# Tuning a nanobody against a PAD1/JAB1 protease

The target is a predicted bacterial metal-dependent protease of the PAD1/JAB1 superfamily, possibly just one domain of it: MHIPIALRQEILTHLDACLPQEGCGLLGGKEDRCERFLAIPNELHSPNGFRMDAQAQLQAFLQMEDLGLDLLAFFHSHPRGPQVPSATDVAEFAYPGVVSLICVPDNKNWIVRGFDIRSDQVMEISLIWEK

The starting binder is a nanobody: DVQLVESGGGLVHPGGSLRLSCAASGRTSGIRFVGWFRQAPGKDREFVAAINWKTGSTYYADSVQGRFTISRDNDKNSVYLQMNSLKPEDTAVYYCAAVSPSERSGSSPFKLYWGRGTQVTVSS

This is the structural model for those sequences.
């Protein structure tokens, strides 16, 4: 999956502003290249879990349709780790063919890892940061 | 793909009620959300209500909260919108929409699918 460095910075700025709560959102693009960041409010207001606001999520799908973009990824943060999907993430957010980005703060930086979550397995995928 | 067919629109007096239906067919096993949007003449489509297909959780726009109820019949793959205390401002074309997997592998695993719409008119 290809992600522009500028888009990475937009995602991380949003997630940093949500601390100490989990932040979340969507990435739209074409083929395997992300083009748009869509922040979604976390209904739980919690550092230990997230639930995307359904109205904002549906409106984000409408916006992607209007732009001719496909859903390529969900993203959310784990402010206190772990750097991998939780059991809840696997149980509730398995979207076959859509990448799950797990973002964890690490000192002054962020660690971002991508996963393909299926009902019976989780596989890490390669992220390519592009200028 | 998922196909969506709306029914139940019509003309009612202010304060009246209507029940909209949305029948889903085709590849319904992967549906994540079903919802209703509406579009009045000269305005953008606006969100009305949605139901999470798996959990049954319901969501409403502020303008319809307490007046409209979304529900699902799992056996019939149908979603209903009960509209009570209708106002002239509720006059619009109502569209059923669903978030569901695409048949195209590899490029767009989930898409937004639309019905053709049903007219609701609240006469003043």
């Amino acid at each position: 999956m290809h992600i522009p460095i500028a888009l990475r910075q937009e995602i991380l700025t949003h997630l940093d502003a949500c601390l100490p709560q989990e932040g979340c959102g969507l990435l739209g693009g074409k083929e395997d290249r992300c083009e748009r960041f869509l922040a979604i409010p976390n209904e739980l207001h919690s550092p230990n879990g997230f639930r995307m606001d359904a109205q904002a999520q549906l409106q984000a799908f409408l916006q992607m349709e209007d732009l001719g973009l496909d859903l390529l990824a969900f993203f959310h943060s784990h402010p206190r780790g772990p750097q991998v999907p939780s059991a809840t993430d696997v149980a509730e957010f398995a979207y076959p063919g859509v990448v799950s980005l797990i973002c964890v703060p690490d000192n002054k930086n962020w660690i971002v890892r991508g996963f393909d979550i299926r009902s019976d397995q989780v596989m890490e995928i390669s992220l390519i940061w592009e200028k | 793909d998922v196909q969506l067919v709306e029914s139940g629109g019509g003309l009612v007096h202010p304060g009246g009620s209507l029940r909209l239906s949305c029948a889903a067919s085709g590849r319904t096993s992967g549906i994540r959300f079903v919802g209703w949007f509406r579009q009045a003449p000269g305005k953008d489509r606006e969100f009305v209500a949605a139901i999470n297909w798996k959990t049954g959780s319901t969501y409403y726009a502020d303008s319809v909260q307490g007046r409209f109820t979304i529900s699902r019949d799992n056996d019939k793959n149908s979603v209903y919108l009960q509209m009570n205390s209708l106002k002239p401002e509720d006059t619009a074309v109502y569209y059923c929409a669903a978030v569901s997997p695409s048949e195209r592998s590899g490029s767009s695993p989930f898409k937004l699918y639309w019905g053709r719409g049903t007219q609701v008119t609240v006469s003043s």

The site includes a helical stretch of the target, with Ala54, Gln57, Leu58, Phe61, Leu62 and Glu65. Nearby lie a strand carrying Asp70 and Leu71 and a loop running from Ala94 to Val98. Numbering is sequential along each chain and follows no antibody scheme.

All structures and binding outcomes here are predicted, not measured. Each mutant is made from the current lead, the best design so far, and compared with it.

## F110G

The binder's Phe110, in CDR3, rests against the target's Tyr95 and Val98. What happens when its side chain is removed?

The mutant ranks far worse, and the prediction cannot place it reliably on the target. Glycine gives up a large hydrophobic surface and makes the backbone more flexible, and either could hurt. The starting design stays ahead.

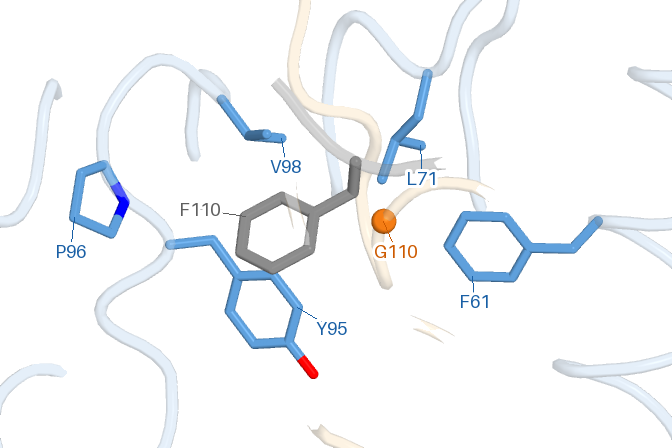
F110G laid onto the earlier design's pose, with the old side chain gray, the new one orange, and target residues including Tyr95 and Val98 blue. The close-ups each come from a single predicted structure, whose polar contacts are dashed; the text counts only contacts that most of the models share.

## F33I

In CDR1, Phe33 lies against Ala54 and Gln57 of the target helix. How does a branched aliphatic side chain compare?

F33I is computed to be favorable and becomes the current lead. Ile33 keeps those neighbors and adds the target's Leu58, while the binder's Tyr59 picks up a contact with target Asp53. The compact branch probably fits the helix surface more closely than a flat ring.

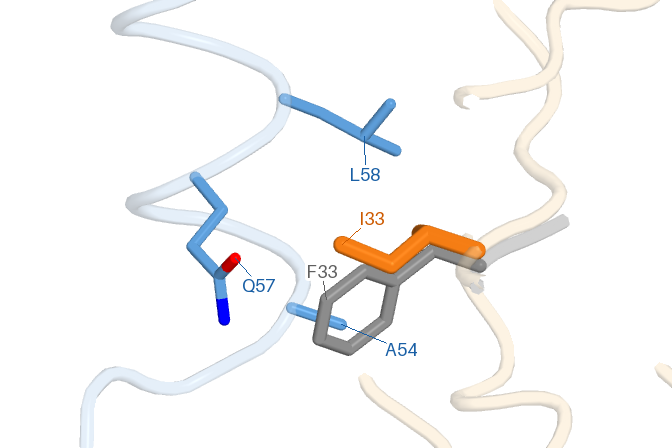
F33I with target Ala54, Gln57 and Leu58.

## S57R

Ser57, in CDR2, has no consistent partner on the target. What does a long, positively charged side chain do here?

The ranking hardly moves, so serine stays. Arg57 ends up near the target's Arg51. Like charges repel, but flexible side chains exposed to water may accommodate each other at little cost.

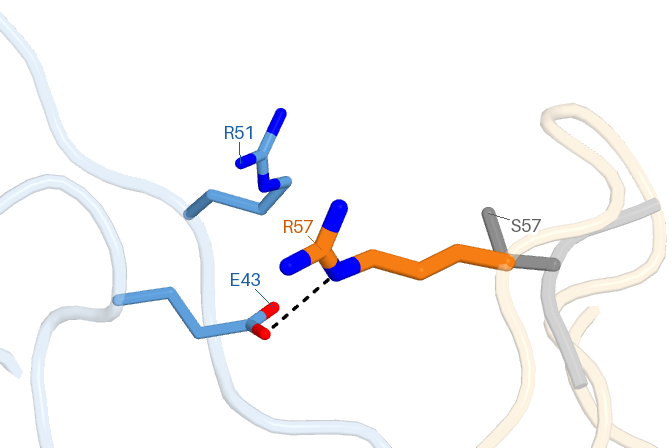
S57R with target Glu43 and Arg51.

## S108V and F110H

CDR3's Ser108 touches the target's Asp70 and hydrogen-bonds to the backbone of Leu71, while Phe110 meets Tyr95 and Val98. How do valine and histidine fare in their places?

This mutant ranks worse and is dropped. Val108 cannot make the hydroxyl's hydrogen bond and only grazes target Leu71 and Pro96 through Val98. His110 contacts Phe61, Leu71, Tyr95 and Val98, and the binder's Arg32 gains Pro96. A more polar ring may suit these hydrophobic surroundings poorly, though the two mutations cannot be separated here.

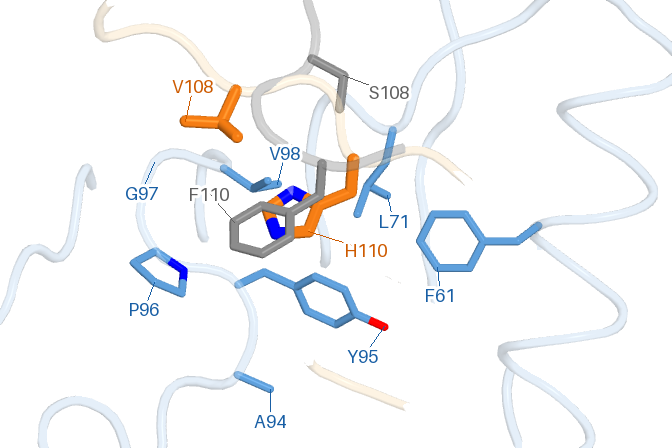
F110H and S108V with target Phe61, Leu71 and Ala94 through Val98.

## S108N

Ser108 still has its contacts with target Asp70 and Leu71. What if it alone changes, to the larger polar asparagine?

The result is computed to be neutral, and the lead is unchanged. Asn108 finds no lasting contact with the target, which suggests that serine's hydrogen bond contributes little.

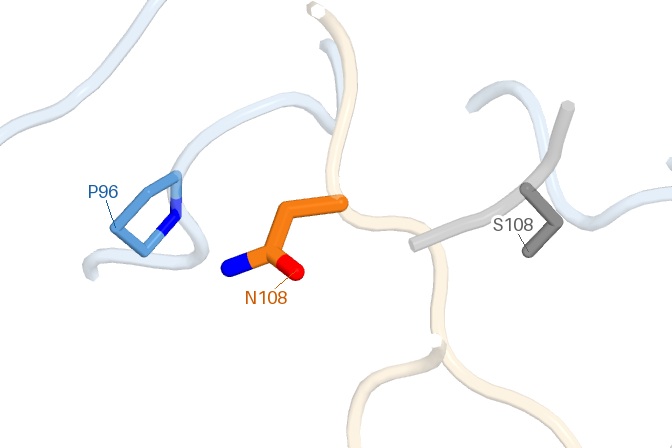
S108N with target Pro96, the old binder laid onto the new pose.

## N52L

CDR2's Asn52 makes no regular contact with the target. Does a hydrophobic side chain make a difference?

N52L ranks level with the current lead and is not kept. Leu52 reaches the target's Ala54, and the binder's Lys54 hydrogen-bonds to the backbone of target Ala91. However, the binder's Ile33 loses its own contact with Ala54, so gains and losses may cancel.

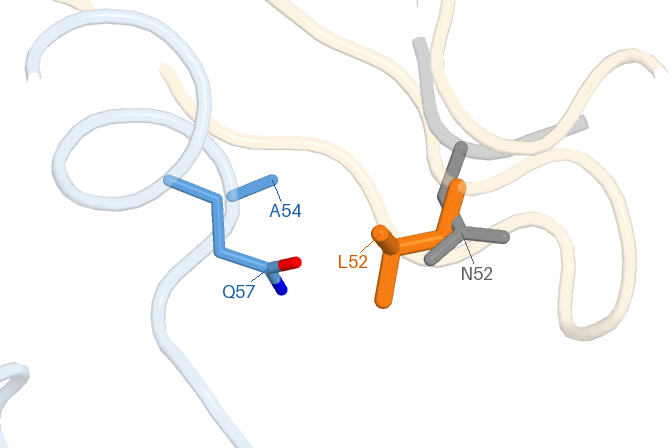
N52L with target Ala54 and Gln57.

## L112N

Leu112, in CDR3, sits against Phe61 and Leu62 on the target helix. What follows from a polar side chain of similar size?

The mutation is computed to be strongly unfavorable, and leucine stays. Asn112 still touches Phe61 and hydrogen-bonds to its backbone, but loses Leu62. The binder's Ser107 also gains a hydrogen bond to the backbone of target Glu31. These bonds apparently cannot replace hydrophobic packing, perhaps because an amide must shed water to sit there.

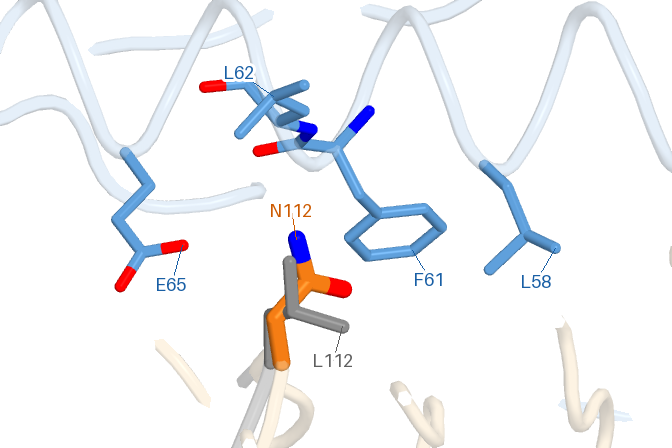
L112N with target Leu58, Phe61, Leu62 and Glu65.

## R32D and G106N

Arg32 in CDR1 leans on the target's Tyr95, while Gly106 in CDR3 has no stable partner. What comes of reversing the charge at one and adding an amide at the other?

Together they leave the ranking about where it was, and neither is carried forward. Asp32 stays against Tyr95 and forms a hydrogen bond with it, while Asn106 remains unengaged. Positive charge at position 32 seems dispensable, at least in this pairing.

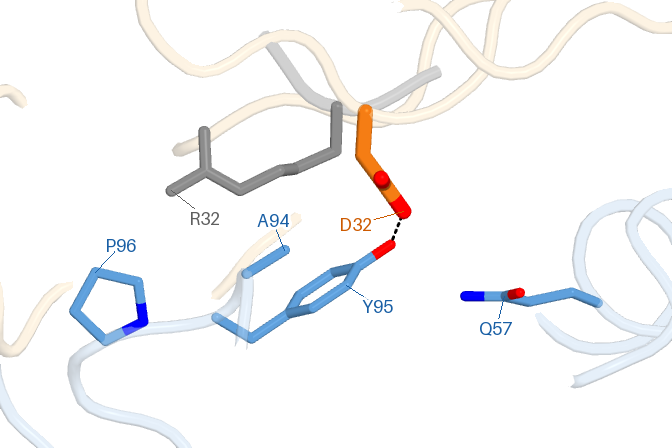
R32D with target Gln57, Ala94, Tyr95 and Pro96.

## P101S

Pro101 constrains the CDR3 backbone without any persistent target contact. How does the loop respond to a more flexible serine?

The mutant ranks about the same and is set aside. Ser101 also stays clear of the target, although the binder's Ala50 gains a contact with target Ala54. The modelled binding does not appear to depend on this proline's rigidity.

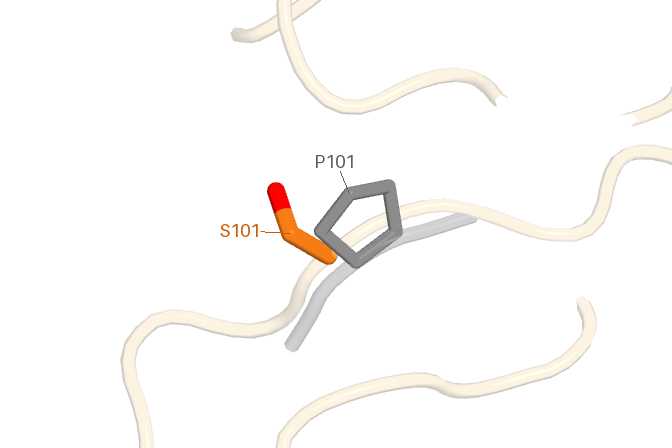
P101S, with no target residue close enough to be drawn.

## F110V and L112K

Phe110 meets the target's Tyr95 and Val98, and Leu112 meets Phe61 and Leu62. What is the effect of shrinking the first and charging the second?

The pair ranks far worse, with no trustworthy binding arrangement emerging, so the lead stands. Valine offers less surface than a ring, and lysine brings charge to a hydrophobic patch. Earlier mutants show that both positions are sensitive, so either could be responsible.

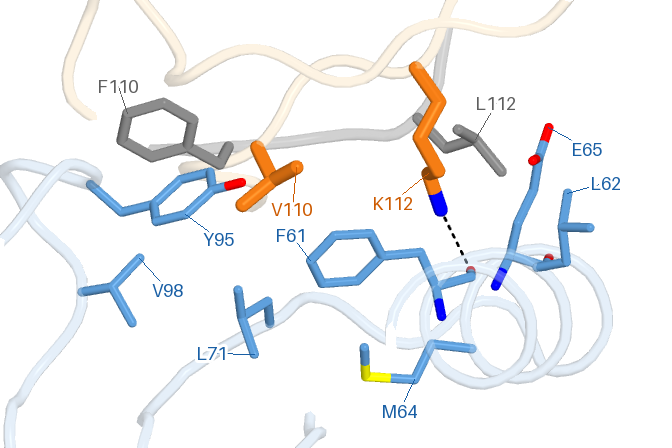
F110V and L112K with target residues including Phe61, Leu62, Tyr95 and Val98.

## G35L and P109V

CDR1's Gly35 just brushes the target's Leu58, and CDR3's Pro109 nestles against Gly97 and Val98. How do leucine and valine, respectively, perform?

This combination is computed to be highly unfavorable and is discarded. Its position on the target is too uncertain to read contacts from. Leucine might crowd a space that fits glycine, or losing proline might reshape CDR3, but neither mutation is tested alone.

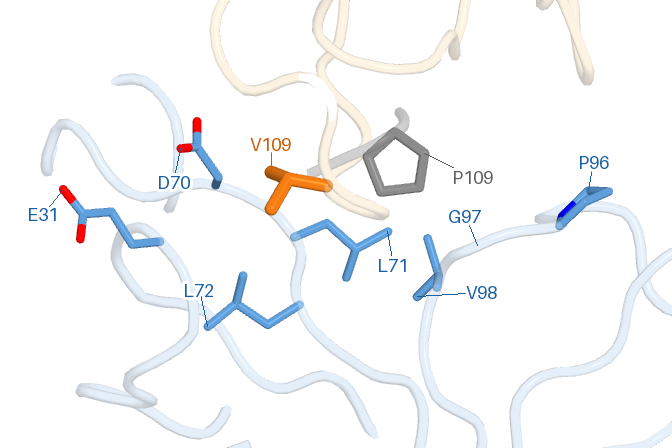
P109V with target residues including Pro96, Gly97 and Val98.

## S108Y

Back at Ser108, beside target Asp70 and Leu71, what does a large aromatic side chain do?

S108Y ranks alongside the current lead without replacing it. Tyr108 contacts the target's Glu31, Asp70 and Leu72 and hydrogen-bonds to the Glu31 backbone, as does the binder's Ser107. The binder's Val99 also reaches target Tyr95. The added contacts do not explain the flat result, though they may be too peripheral to matter.

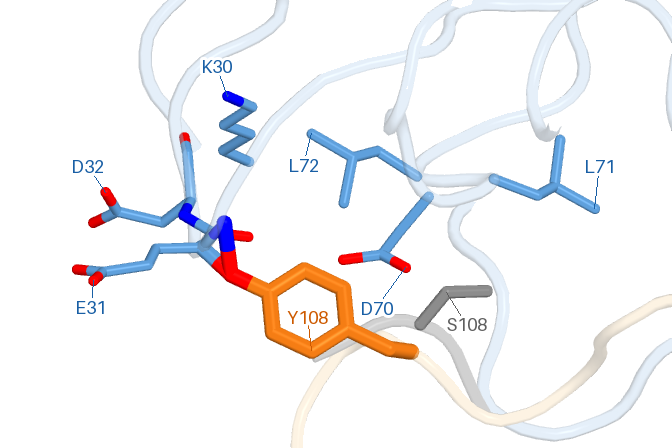
S108Y with target residues including Glu31, Asp70 and Leu72.

## S108G

And what if Ser108 loses its side chain altogether, along with the hydroxyl available to target Leu71?

Again the computed effect is neutral, and serine is retained. Gly108 only skims the target's Pro96 through Val98, while the binder's Lys111 forms a salt bridge with Asp70. With asparagine, tyrosine and glycine all tolerated, position 108 looks permissive. That makes histidine the likelier, though unproven, cause of the earlier S108V and F110H result.

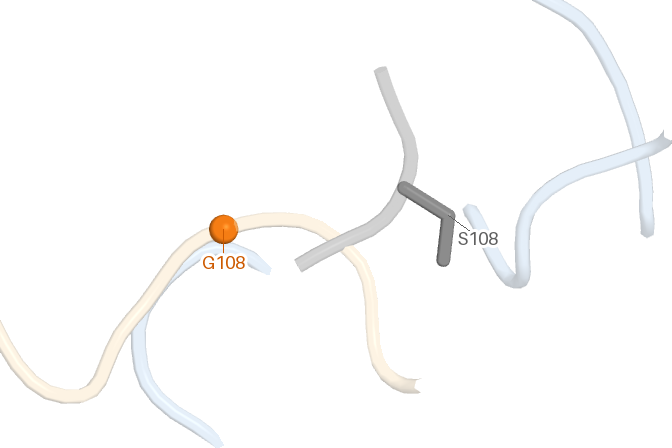
S108G, the old binder laid onto the new pose, with no target residue close enough to be drawn.

## F110S

How does a small polar serine do in place of Phe110, the ring against target Tyr95 and Val98?

It ranks worse, so phenylalanine stays. Ser110 touches the target's Phe61 but loses both loop partners. As with glycine, the likely problem is that too little side chain remains to fill the space between helix and loop.

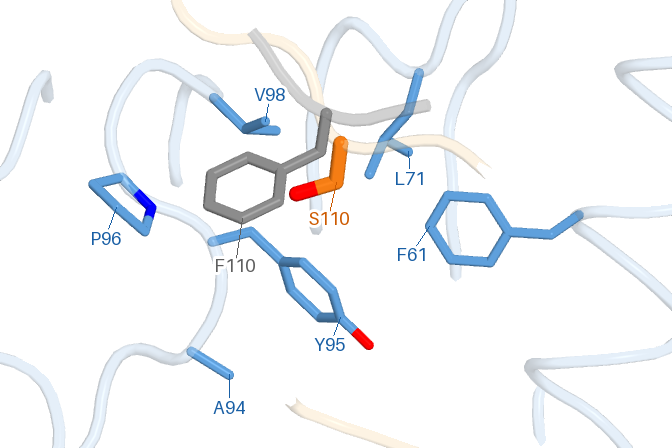
F110S with target residues including Phe61, Tyr95 and Val98.

## R32K and V99I

Arg32 lies against the target's Tyr95, and Val99, at the start of CDR3, against Phe61. What do two conservative substitutions change?

The pair is computed to be favorable, and both mutations enter the current lead. Lys32 contacts Ala94 and Tyr95 and hydrogen-bonds to the Ala94 backbone. Ile99 keeps Phe61 and extends to Gln57, Leu58 and Tyr95. Its extra carbon plausibly fills a gap along the helix, but the credit cannot be assigned to either mutation alone.

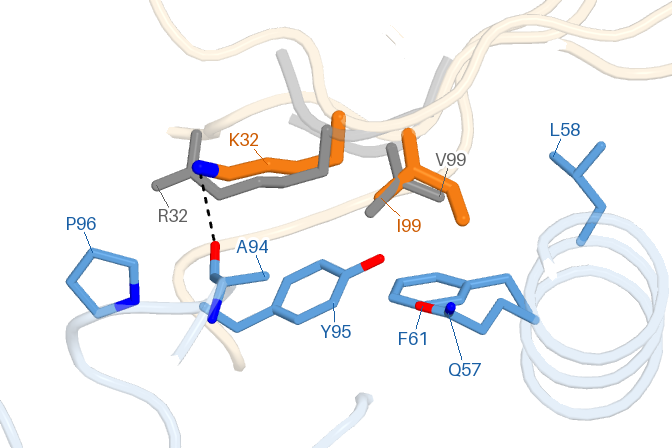
V99I and R32K with target residues including Leu58, Phe61, Ala94 and Tyr95.

## F110W

In this lead, Phe110 touches the target's Phe61, Tyr95, Pro96 and Val98. How does the larger tryptophan compare?

F110W ranks better and becomes the current lead. Trp110 keeps Phe61, Tyr95 and Pro96 and adds a hydrogen bond to the Pro96 backbone. Its Val98 contact goes, as does the one between the binder's Ile99 and Tyr95. The indole probably succeeds by pairing a broad hydrophobic face with a hydrogen-bond donor, whereas the other replacements tried here were all smaller than phenylalanine.

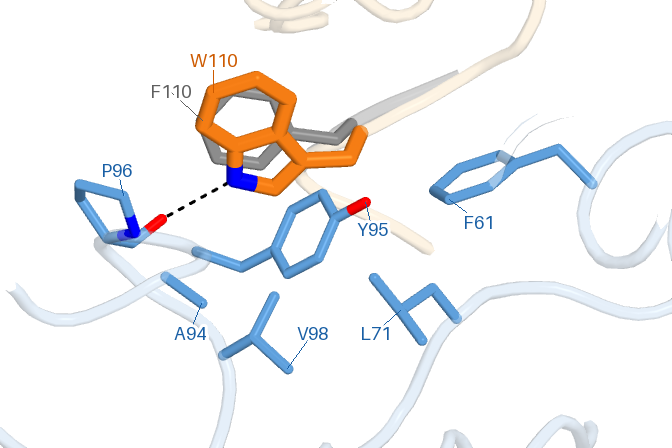
F110W with target residues including Phe61, Tyr95 and Pro96.

## N52V and S57R

Neither Asn52 nor Ser57 in CDR2 engages the target consistently. What happens with valine and arginine there together?

The ranking is essentially unchanged, and neither is adopted. Val52 makes only glancing contact with target Ala54, while Arg57 lies against the like-charged Arg51. As in the earlier mutants at these positions, this edge of the interface seems to have little influence.

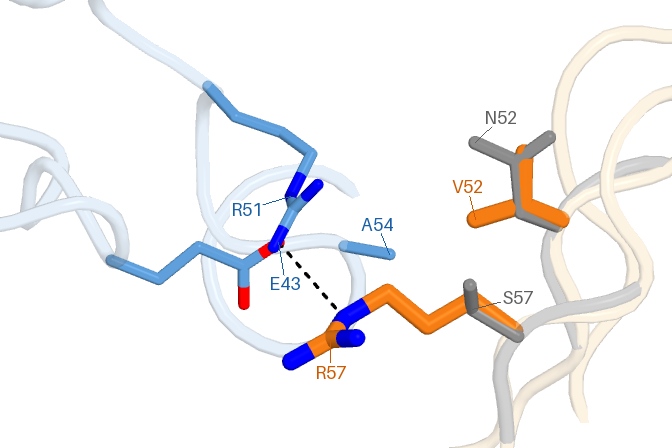
S57R and N52V with target Glu43, Arg51 and Ala54.

## What this target wants from a binder

The best design carries R32K, F33I, V99I and F110W. It ranks far better than the starting nanobody, and its interface is predicted with confidence.

Its sequence is: DVQLVESGGGLVHPGGSLRLSCAASGRTSGIKIVGWFRQAPGKDREFVAAINWKTGSTYYADSVQGRFTISRDNDKNSVYLQMNSLKPEDTAVYYCAAISPSERSGSSPWKLYWGRGTQVTVSS

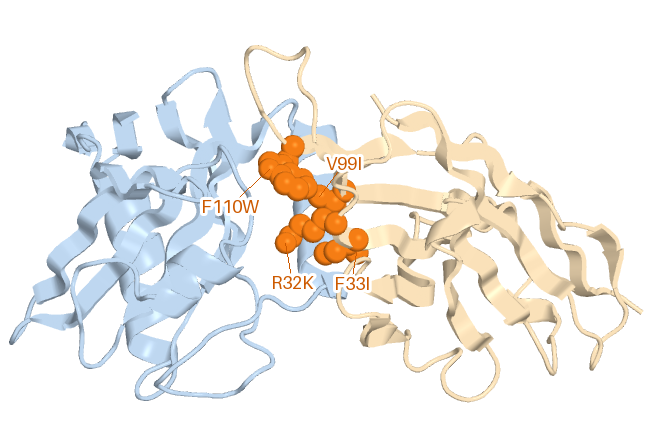
The whole final complex, with the target pale blue, the binder pale orange, and side chains that differ from the start as orange spheres.

The predictions favor close hydrophobic cover of the target helix. Isoleucine suits binder position 33, against Ala54, Gln57 and Leu58, and leucine suits 112, against Phe61 and Leu62. Ile99 extends that cover, though it was tested only with Lys32, which bonds to the target's Ala94 backbone. The binder's framework residues Phe37, Phe47 and Trp114 and CDR2's Tyr59 also line the helix, but were never varied.

Between the helix and the target's Tyr95 loop, the predictions favor a large aromatic at binder position 110, best of all a tryptophan that can bond to the Pro96 backbone. Binder positions 52, 57, 101 and 108 look tolerant, and extra contacts there bring no computed gain.

The changes to avoid, on these predictions, are small or polar side chains at 110, polar or charged ones at 112, and replacing Gly35 and Pro109 together.